# Antibody variants against the Rho RNA-binding domain

The target is the RNA-binding domain of *Mycobacterium tuberculosis* transcription termination factor Rho.

Target sequence: VQPVAGILDVLDNYAFVRTSGYLPGPHDVYVSMNMVRKNGMRRGDAVTGAVRVPKEGEQPNQRQKFNPLVRLDSINGGS

Starting antibody Fv, with heavy (HC) and light (LC) chains each numbered sequentially: VH: EVQLVQSGAEVKKPGASVKVSCKASGYTFTNFAMHWVRQAPGQGLEWIGYINLSDGDITYRRKFQGRVTMTADTSTSTVYMELSSLRSEDTAVYYCARSLDQFYPFGAFAYWGQGTLVTVSS VL: DVQVTQSPSSLSASVGDRVTITCRSSQSLTPKAGVKELSWYLHKPGKAPQLLIYEASKLESGVPDRFSGSGSGTDFTLTISSLQPEDFATYYCQQAKFQLITFGQGTKVEIK

Backbone model:
Amino acid sequence: VQPVAGILDVLDNYAFVRTSGYLPGPHDVYVSMNMVRKNGMRRGDAVTGAVRVPKEGEQPNQRQKFNPLVRLDSINGGS
Amino acid sequence: EVQLVQSGAEVKKPGASVKVSCKASGYTFTNFAMHWVRQAPGQGLEWIGYINLSDGDITYRRKFQGRVTMTADTSTSTVYMELSSLRSEDTAVYYCARSLDQFYPFGAFAYWGQGTLVTVSS
Amino acid sequence: DVQVTQSPSSLSASVGDRVTITCRSSQSLTPKAGVKELSWYLHKPGKAPQLLIYEASKLESGVPDRFSGSGSGTDFTLTISSLQPEDFATYYCQQAKFQLITFGQGTKVEIK
């Protein structure tokens, strides 16, 4: 995993952590709605956490389009 | 090699329930979402919902909310779809289909089960 | 729900013909991340659907390059540059925006 920080952008049924400010970018991190609901996250929240990146040697049939947020560390400076 | 192997054909009466299984192999089962799609005779493909094994998210199309339940058994790498209160219009071939990408459940489906015919008749 | 509508519903064609199928979405499919979640499938009776095109224009591994996809917003196109005997089938577009998966009604491609 790798550390990530950014601004939560909540879409209709899923969310992204915007890592290049609040505009869409290629390194934005996918956040499931389950995580958003479970943690009370809202659009515009400043989020820190951990992201899972693809491992070298993973099988070709295991593509990863977006890196997922796998651990939430803070919301707006609070845990 | 990714394989999705479904349980066999079922014949049910109206009002009954059916539980279709989909056994997965050849990939990291707990990293992907599994979707269910059906095709009634003479009709197109219809999405039912998914279970995302990577985060536990379960989402059903509104039409099926209240009648469908998706579960998984990670020890056997098997996903189940149960449809209750069956009607004749539920007669269809039911497919499990794996999301293309790990963790992210939306997008295309590159891997499909062979299909399970469920027939609902009086 | 977001609906996708294919055109035409059926067509007759000969081997070697250029075939174009369109898919129109009731809402724009431009996601926040810039990825167009529109895919195309080939489906033959008794077989599972086969993915041809994902993300509007990307060719799935093992699919011949006579298949191509294009489009953005609400309008998307599948093109078969030179129809082959194995291409007579029903084709479906699929969208995945708004946590809702919907398929078009299908386009049956038949021998002329």

All structures and outcomes here are computed predictions, not measurements.

## HC F32Y + HC D101F

Q: What do these aromatic replacements in CDR-H1 and CDR-H3 do?

A: Predicted affinity is about the same, so the start remains the parent sequence, the best design so far. HC Y32 still contacts Rho Q62. HC F101 gives up a salt bridge to Rho K65 but lies along R63, Q64 and K65, which may compensate.

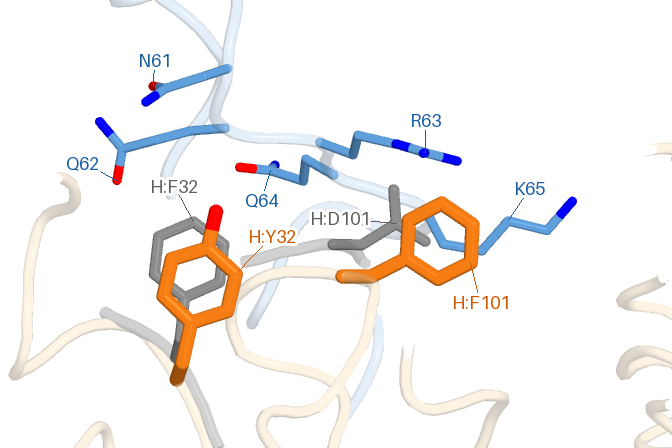
HC D101F + HC F32Y near Rho N61–K65, with old side chains gray, new ones orange and target residues blue. These views use one predicted model apiece and draw its polar contacts as dashes; the text follows the consensus of the predictions, so the two can differ.

## HC N31D + HC F103Y

Q: What if CDR-H1 gains an acid and CDR-H3 a hydroxyl?

A: Computed binding goes down. Both positions lose touch with Rho R52, though HC N31 only grazed it. The pose shifts, and HC Q102 loses its hydrogen bond to Rho Q64.

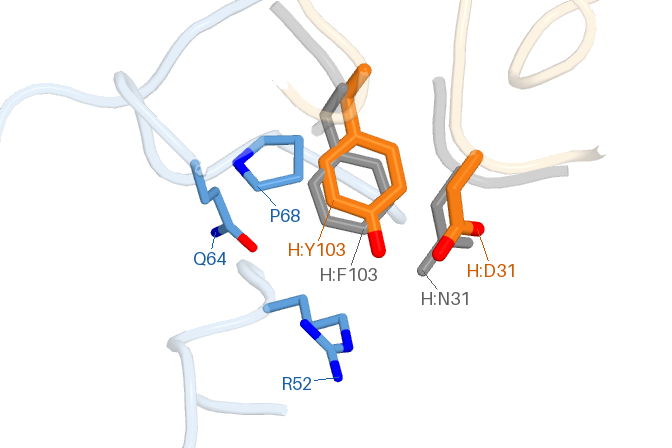
HC F103Y + HC N31D with Rho R52, Q64 and P68.

## HC Q102D + LC P31F + LC V35D

Q: How does a short acid in CDR-H3 fare alongside two CDR-L1 replacements?

A: It ranks far lower. In the parent sequence, HC Q102 hydrogen-bonds to Rho E58, Q62, R63 and Q64, while LC V35 meets Rho K65. The variant cannot be placed reliably, so its contacts offer no explanation.

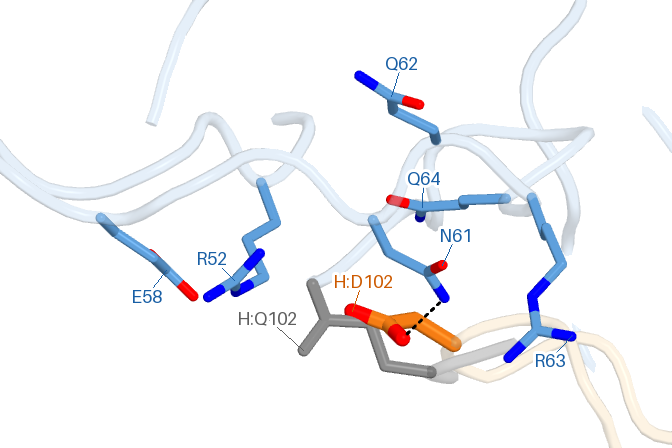
HC Q102D with Rho E58 and N61–Q64.

## HC S54F + LC K32R

Q: What follows from phenylalanine in CDR-H2 and arginine in CDR-L1?

A: Predicted affinity increases, and this becomes the parent sequence. HC S54 had no lasting contact, whereas phenylalanine rests against Rho P68 and V70. LC R32 preserves lysine's salt bridge to Rho D9 and contact with L11. The added hydrophobic packing is a plausible cause, though neither replacement is tested alone.

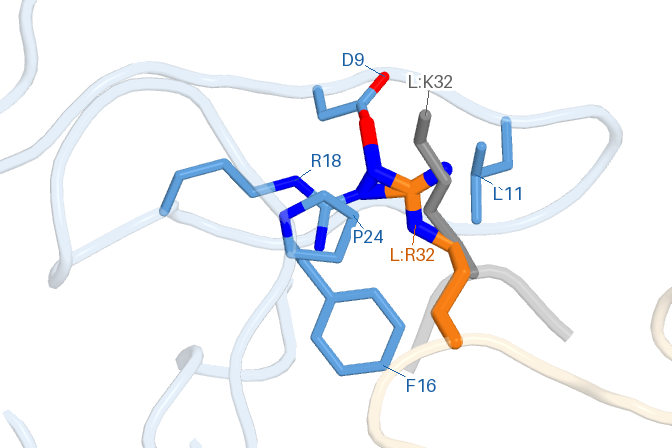
LC K32R with Rho D9 and L11.

## HC Y27Q + HC D101L + LC R32M

Q: Suppose CDR-H1 loses a ring and two charged loop residues turn hydrophobic?

A: Computed binding drops sharply. HC L101 and LC M32 find nonpolar contacts but forfeit the salt bridges to Rho K65 and D9, and HC Q27 leaves Rho Q62. The K65 bridge was dispensable earlier, so the other losses may matter more.

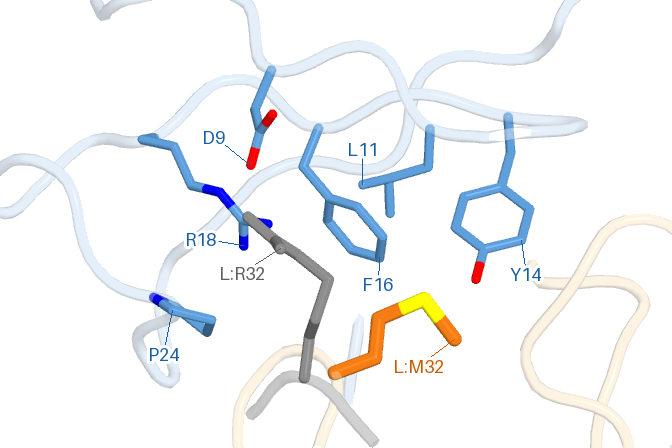
LC R32M with Rho D9, L11, Y14 and F16.

## HC L100N + HC Q102E + HC Y104F

Q: How does CDR-H3 respond to replacements of similar size but different polarity?

A: The variant ranks lower. HC N100 still meets Rho R63, and HC F104 sits among Rho's aromatic rings. HC E102 loses the hydrogen bonds to Rho E58 and Q64, plausibly because glutamate lacks glutamine's donor group and repels E58.

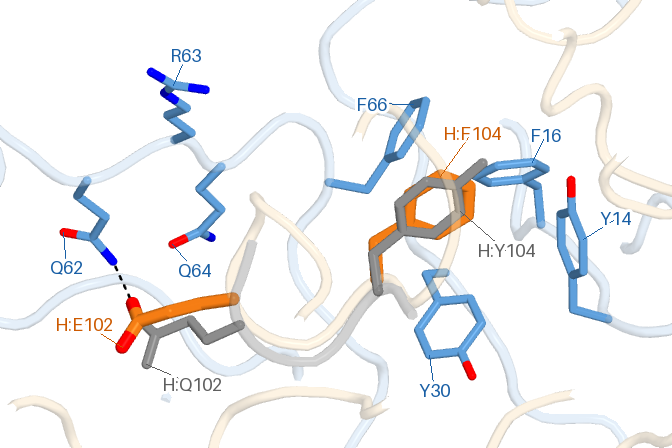
HC Q102E + HC Y104F with Rho Y14, Y30, Q62–Q64 and F66.

## HC Q102Y + LC Q99H

Q: What happens when rings replace glutamines in CDR-H3 and CDR-L3?

A: Predicted affinity decreases steeply. HC Y102 keeps the backbone hydrogen bond to Rho R63 but loses glutamine's side-chain bonds, and LC H99 lets go of Rho N13. The pose shifts, perhaps to accommodate tyrosine's bulk.

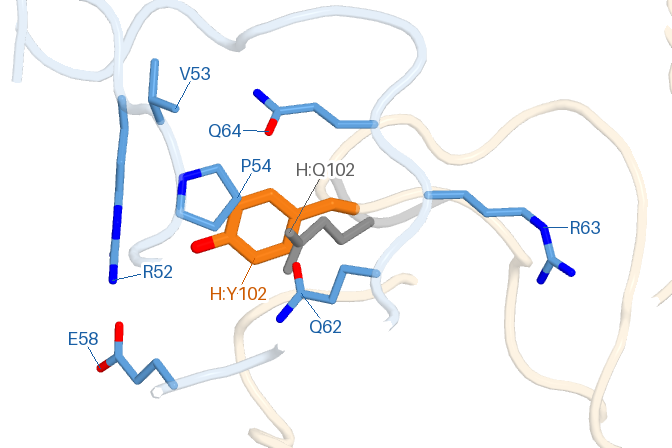
HC Q102Y with Rho P54, E58 and Q62–Q64.

## HC F32Y + HC L100I + LC Q99T

Q: What do modest replacements across CDR-H1, CDR-H3 and CDR-L3 bring?

A: Computed binding holds roughly level. HC I100 maintains contact with Rho R63, and LC T99 reaches Rho D12 while its backbone bonds to N13. These may offset fading HC contacts with Rho N61 and Q62.

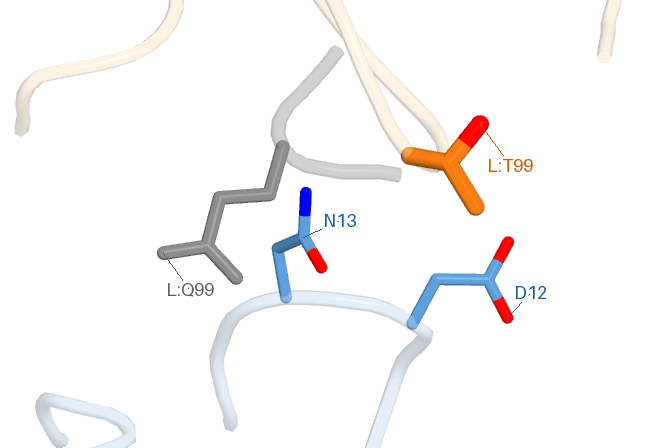
LC Q99T near Rho D12 and N13, with the old binder laid onto the new pose.

## HC F103Y + LC A33R

Q: How does tyrosine in CDR-H3 combine with a new CDR-L1 arginine?

A: The pair ranks slightly higher and joins the parent sequence. Where alanine only brushed Rho F66, LC R33 reaches Rho P24 and forms a salt bridge with D9, although nearby Rho R18 may repel it. HC Y103 retains Rho Q64 and P68 but loses R52.

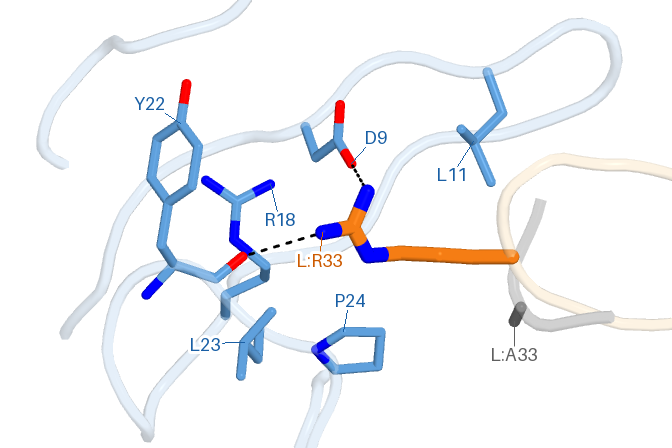
LC A33R near Rho D9, R18 and P24, with the old binder laid onto the new pose.

## HC Y104M + LC K97V

Q: What is the effect of methionine in CDR-H3 and valine in CDR-L3?

A: Predicted affinity decreases. LC V97 cannot reproduce lysine's salt bridge to Rho D12. HC M104 still touches Rho Y14, Y30 and F66, but loses K65 and may fit these rings less well than tyrosine.

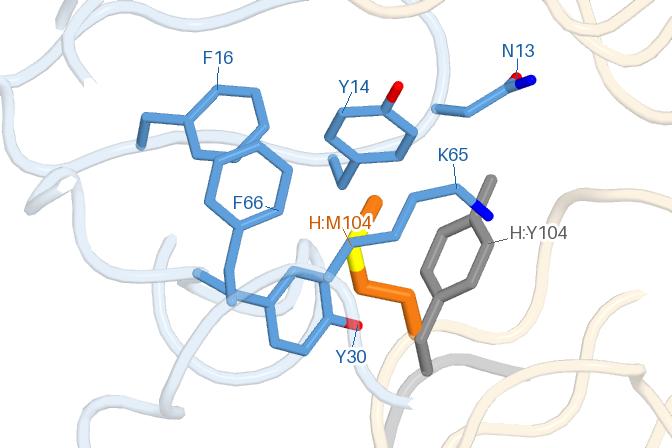
HC Y104M with Rho Y14, Y30, K65 and F66.

## HC D101Y + HC Y104F + LC Q99L

Q: What if CDR-H3 and CDR-L3 become less polar?

A: The ranking is essentially unchanged. HC F104 keeps its aromatic neighbors. HC Y101 spreads along Rho R63–K65, possibly balancing its lost salt bridge and the hydrogen bonds LC Q99 made to Rho N13 and R37.

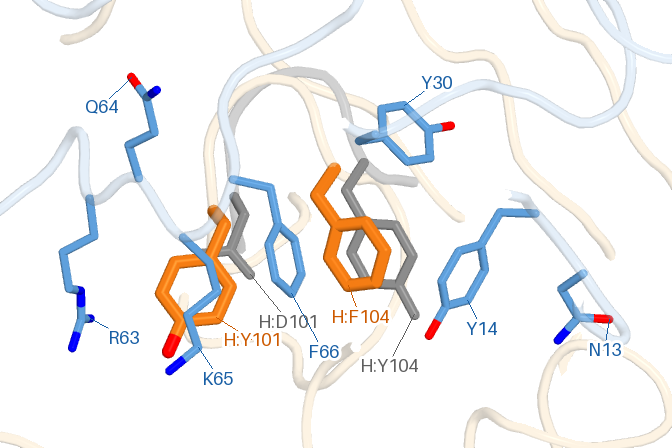
HC Y104F + HC D101Y with Rho Y14, Y30 and R63–F66.

## HC Y104F + LC E37F

Q: How do phenylalanines in both CDR-H3 and CDR-L1 fare?

A: Computed binding goes down. HC F104 again keeps its aromatic contacts, while LC F37 trades a salt bridge to Rho K65 for glancing contact with Y14 and F66. That trade is the likelier cost, since HC Y104F also appears in a neutral variant.

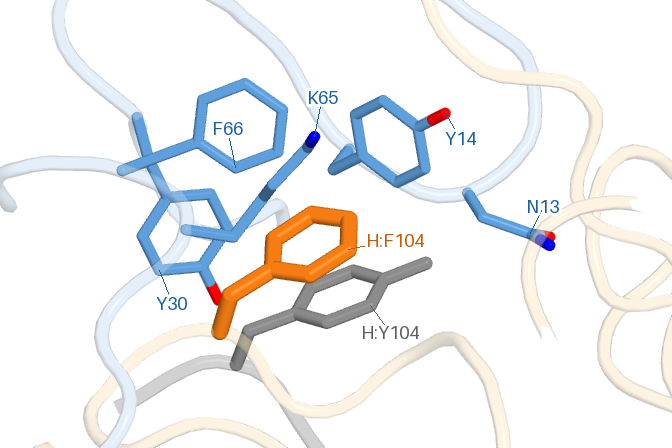
HC Y104F with Rho Y14, Y30, K65 and F66.

## HC G26N + LC K97Q

Q: What comes of placing amides in CDR-H1 and CDR-L3?

A: This pair ranks lower. HC N26 loses glycine's backbone hydrogen bond to Rho N61, and uncharged LC Q97 loses the salt bridge to Rho D12. As with valine, removing that charge may be costly.

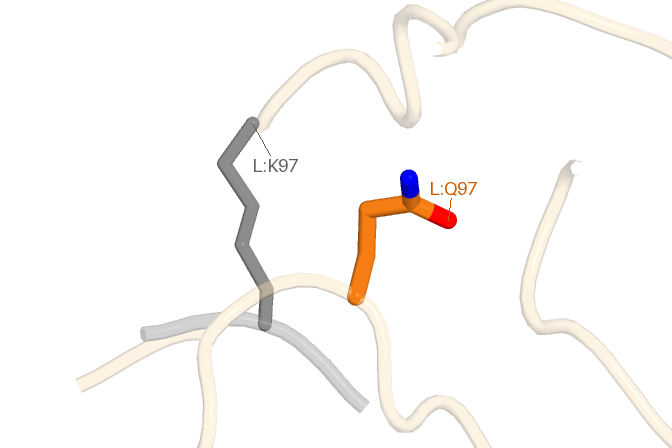
LC K97Q, with the old binder laid onto the new pose and no target residue near enough to draw.

## HC Y104M + HC F106N

Q: Suppose CDR-H3 gives up two aromatic rings?

A: Predicted affinity falls. HC M104 stays among Rho's aromatics, HC N106 meets Rho Y14 where phenylalanine met N13, and the pose shifts. The flat rings may have helped seat the loop.

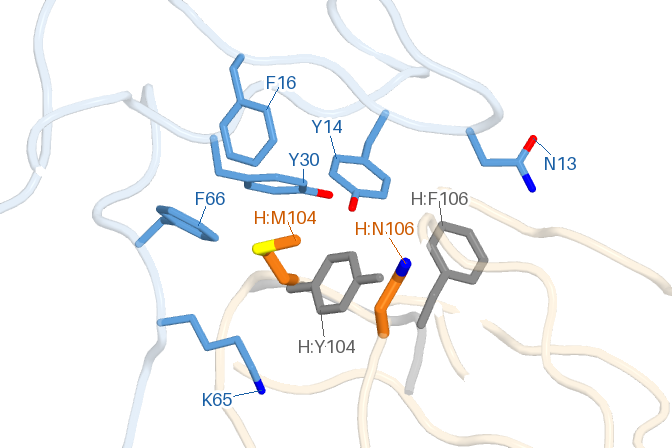
HC Y104M + HC F106N with Rho N13, Y14, Y30 and F66.

## HC G107M + HC A108G + LC P31D

Q: What if bulk is redistributed in CDR-H3 and an acid replaces a CDR-L1 proline?

A: Computed binding goes up, and all three enter the parent sequence. None of the old residues held a steady contact. Now HC M107 lies against Rho K65, and LC D31 touches Rho L11 and hydrogen-bonds to Y14, while HC G108 stays clear. These gains may outweigh the lost salt bridges from HC D101 to Rho K65 and LC R33 to Rho D9.

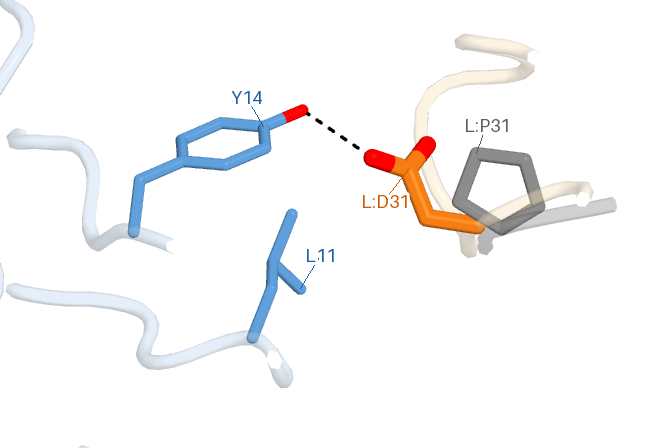
LC P31D with Rho L11 and Y14.

## HC F106G + LC R32K + LC Q99G

Q: How do glycines in both CDR3 loops combine with lysine in CDR-L1?

A: The variant ranks far lower. The glycines remove side-chain contacts with Rho N13, along with LC Q99's hydrogen bond to Rho R37. The pose shifts, and LC K32 meets Rho D12 instead of D9. Lysine reached D9 in the starting design, so the glycines seem likelier causes.

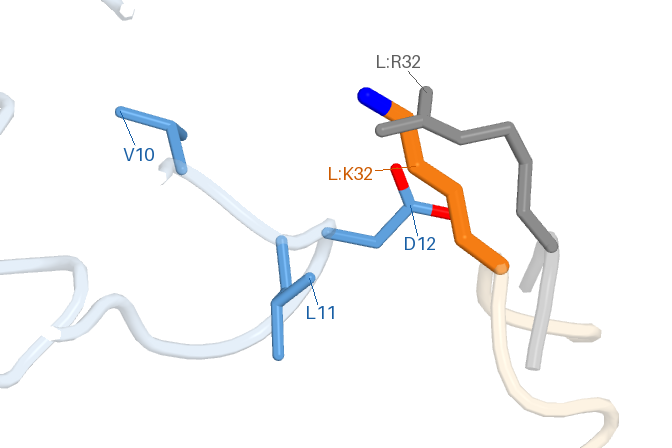
LC R32K near Rho V10–D12, with the old binder laid onto the new pose.

## HC Y104F + LC V35I

Q: What about one hydroxyl fewer in CDR-H3 and one carbon more in CDR-L1?

A: Predicted affinity probably decreases. HC F104 keeps the same partners and LC I35 gains Rho F66, while HC D55 loses a backbone hydrogen bond to Rho N34. The contacts give no clear explanation.

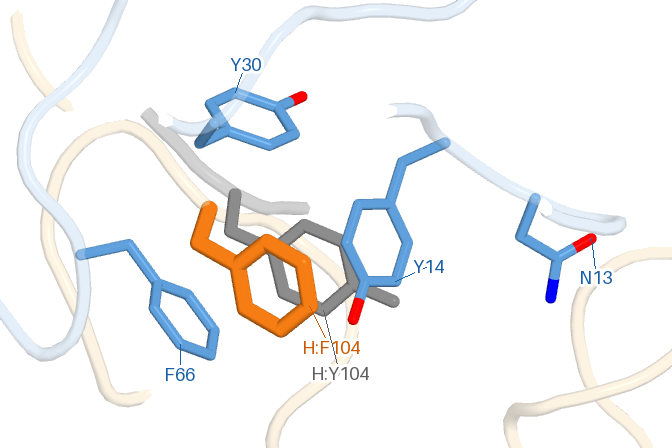
HC Y104F with Rho Y14, Y30 and F66.

## HC S54F + HC F103Y + HC G107M + HC A108G + LC P31D + LC K32R + LC A33R

The best design carries these replacements and ranks far higher than the start: VH: EVQLVQSGAEVKKPGASVKVSCKASGYTFTNFAMHWVRQAPGQGLEWIGYINLFDGDITYRRKFQGRVTMTADTSTSTVYMELSSLRSEDTAVYYCARSLDQYYPFMGFAYWGQGTLVTVSS VL: DVQVTQSPSSLSASVGDRVTITCRSSQSLTDRRGVKELSWYLHKPGKAPQLLIYEASKLESGVPDRFSGSGSGTDFTLTISSLQPEDFATYYCQQAKFQLITFGQGTKVEIK

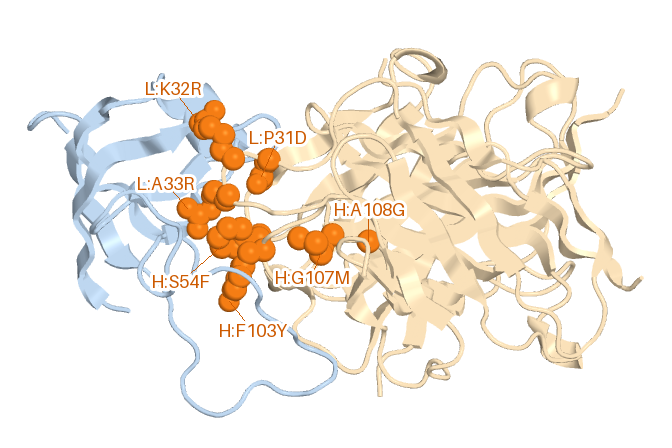
The final complex, with Rho pale blue, the binder pale orange and side chains that differ from the start as orange spheres.

## What Rho wants from a binder

Along Rho's N61–K65 loop, the predictions favor glutamine at HC 102, whose amide can both donate and accept hydrogen bonds. HC 101 is more permissive, accepting aspartate or an aromatic ring. HC M107 and LC E55 meet Rho K65 with nonpolar packing and opposite charge.

Rho's hydrophobic patches appear to suit rings: HC F54 against Rho P68 and V70, and HC Y104 among Rho Y14, Y30 and F66, where phenylalanine is sometimes tolerated.

On the light chain, the predictions favor positive residues facing Rho's acids. In the final model, LC R32, R33 and K97 pair with Rho D9, D28 and D12, respectively, while LC D31 hydrogen-bonds to Rho Y14.

The predictions disfavor acids or tyrosine at HC 102, methionine at HC 104, uncharged residues at LC 32 or LC 97, phenylalanine at LC 37, and loss of the HC F106 ring. Every variant combines replacements, so these preferences for single positions remain inferences.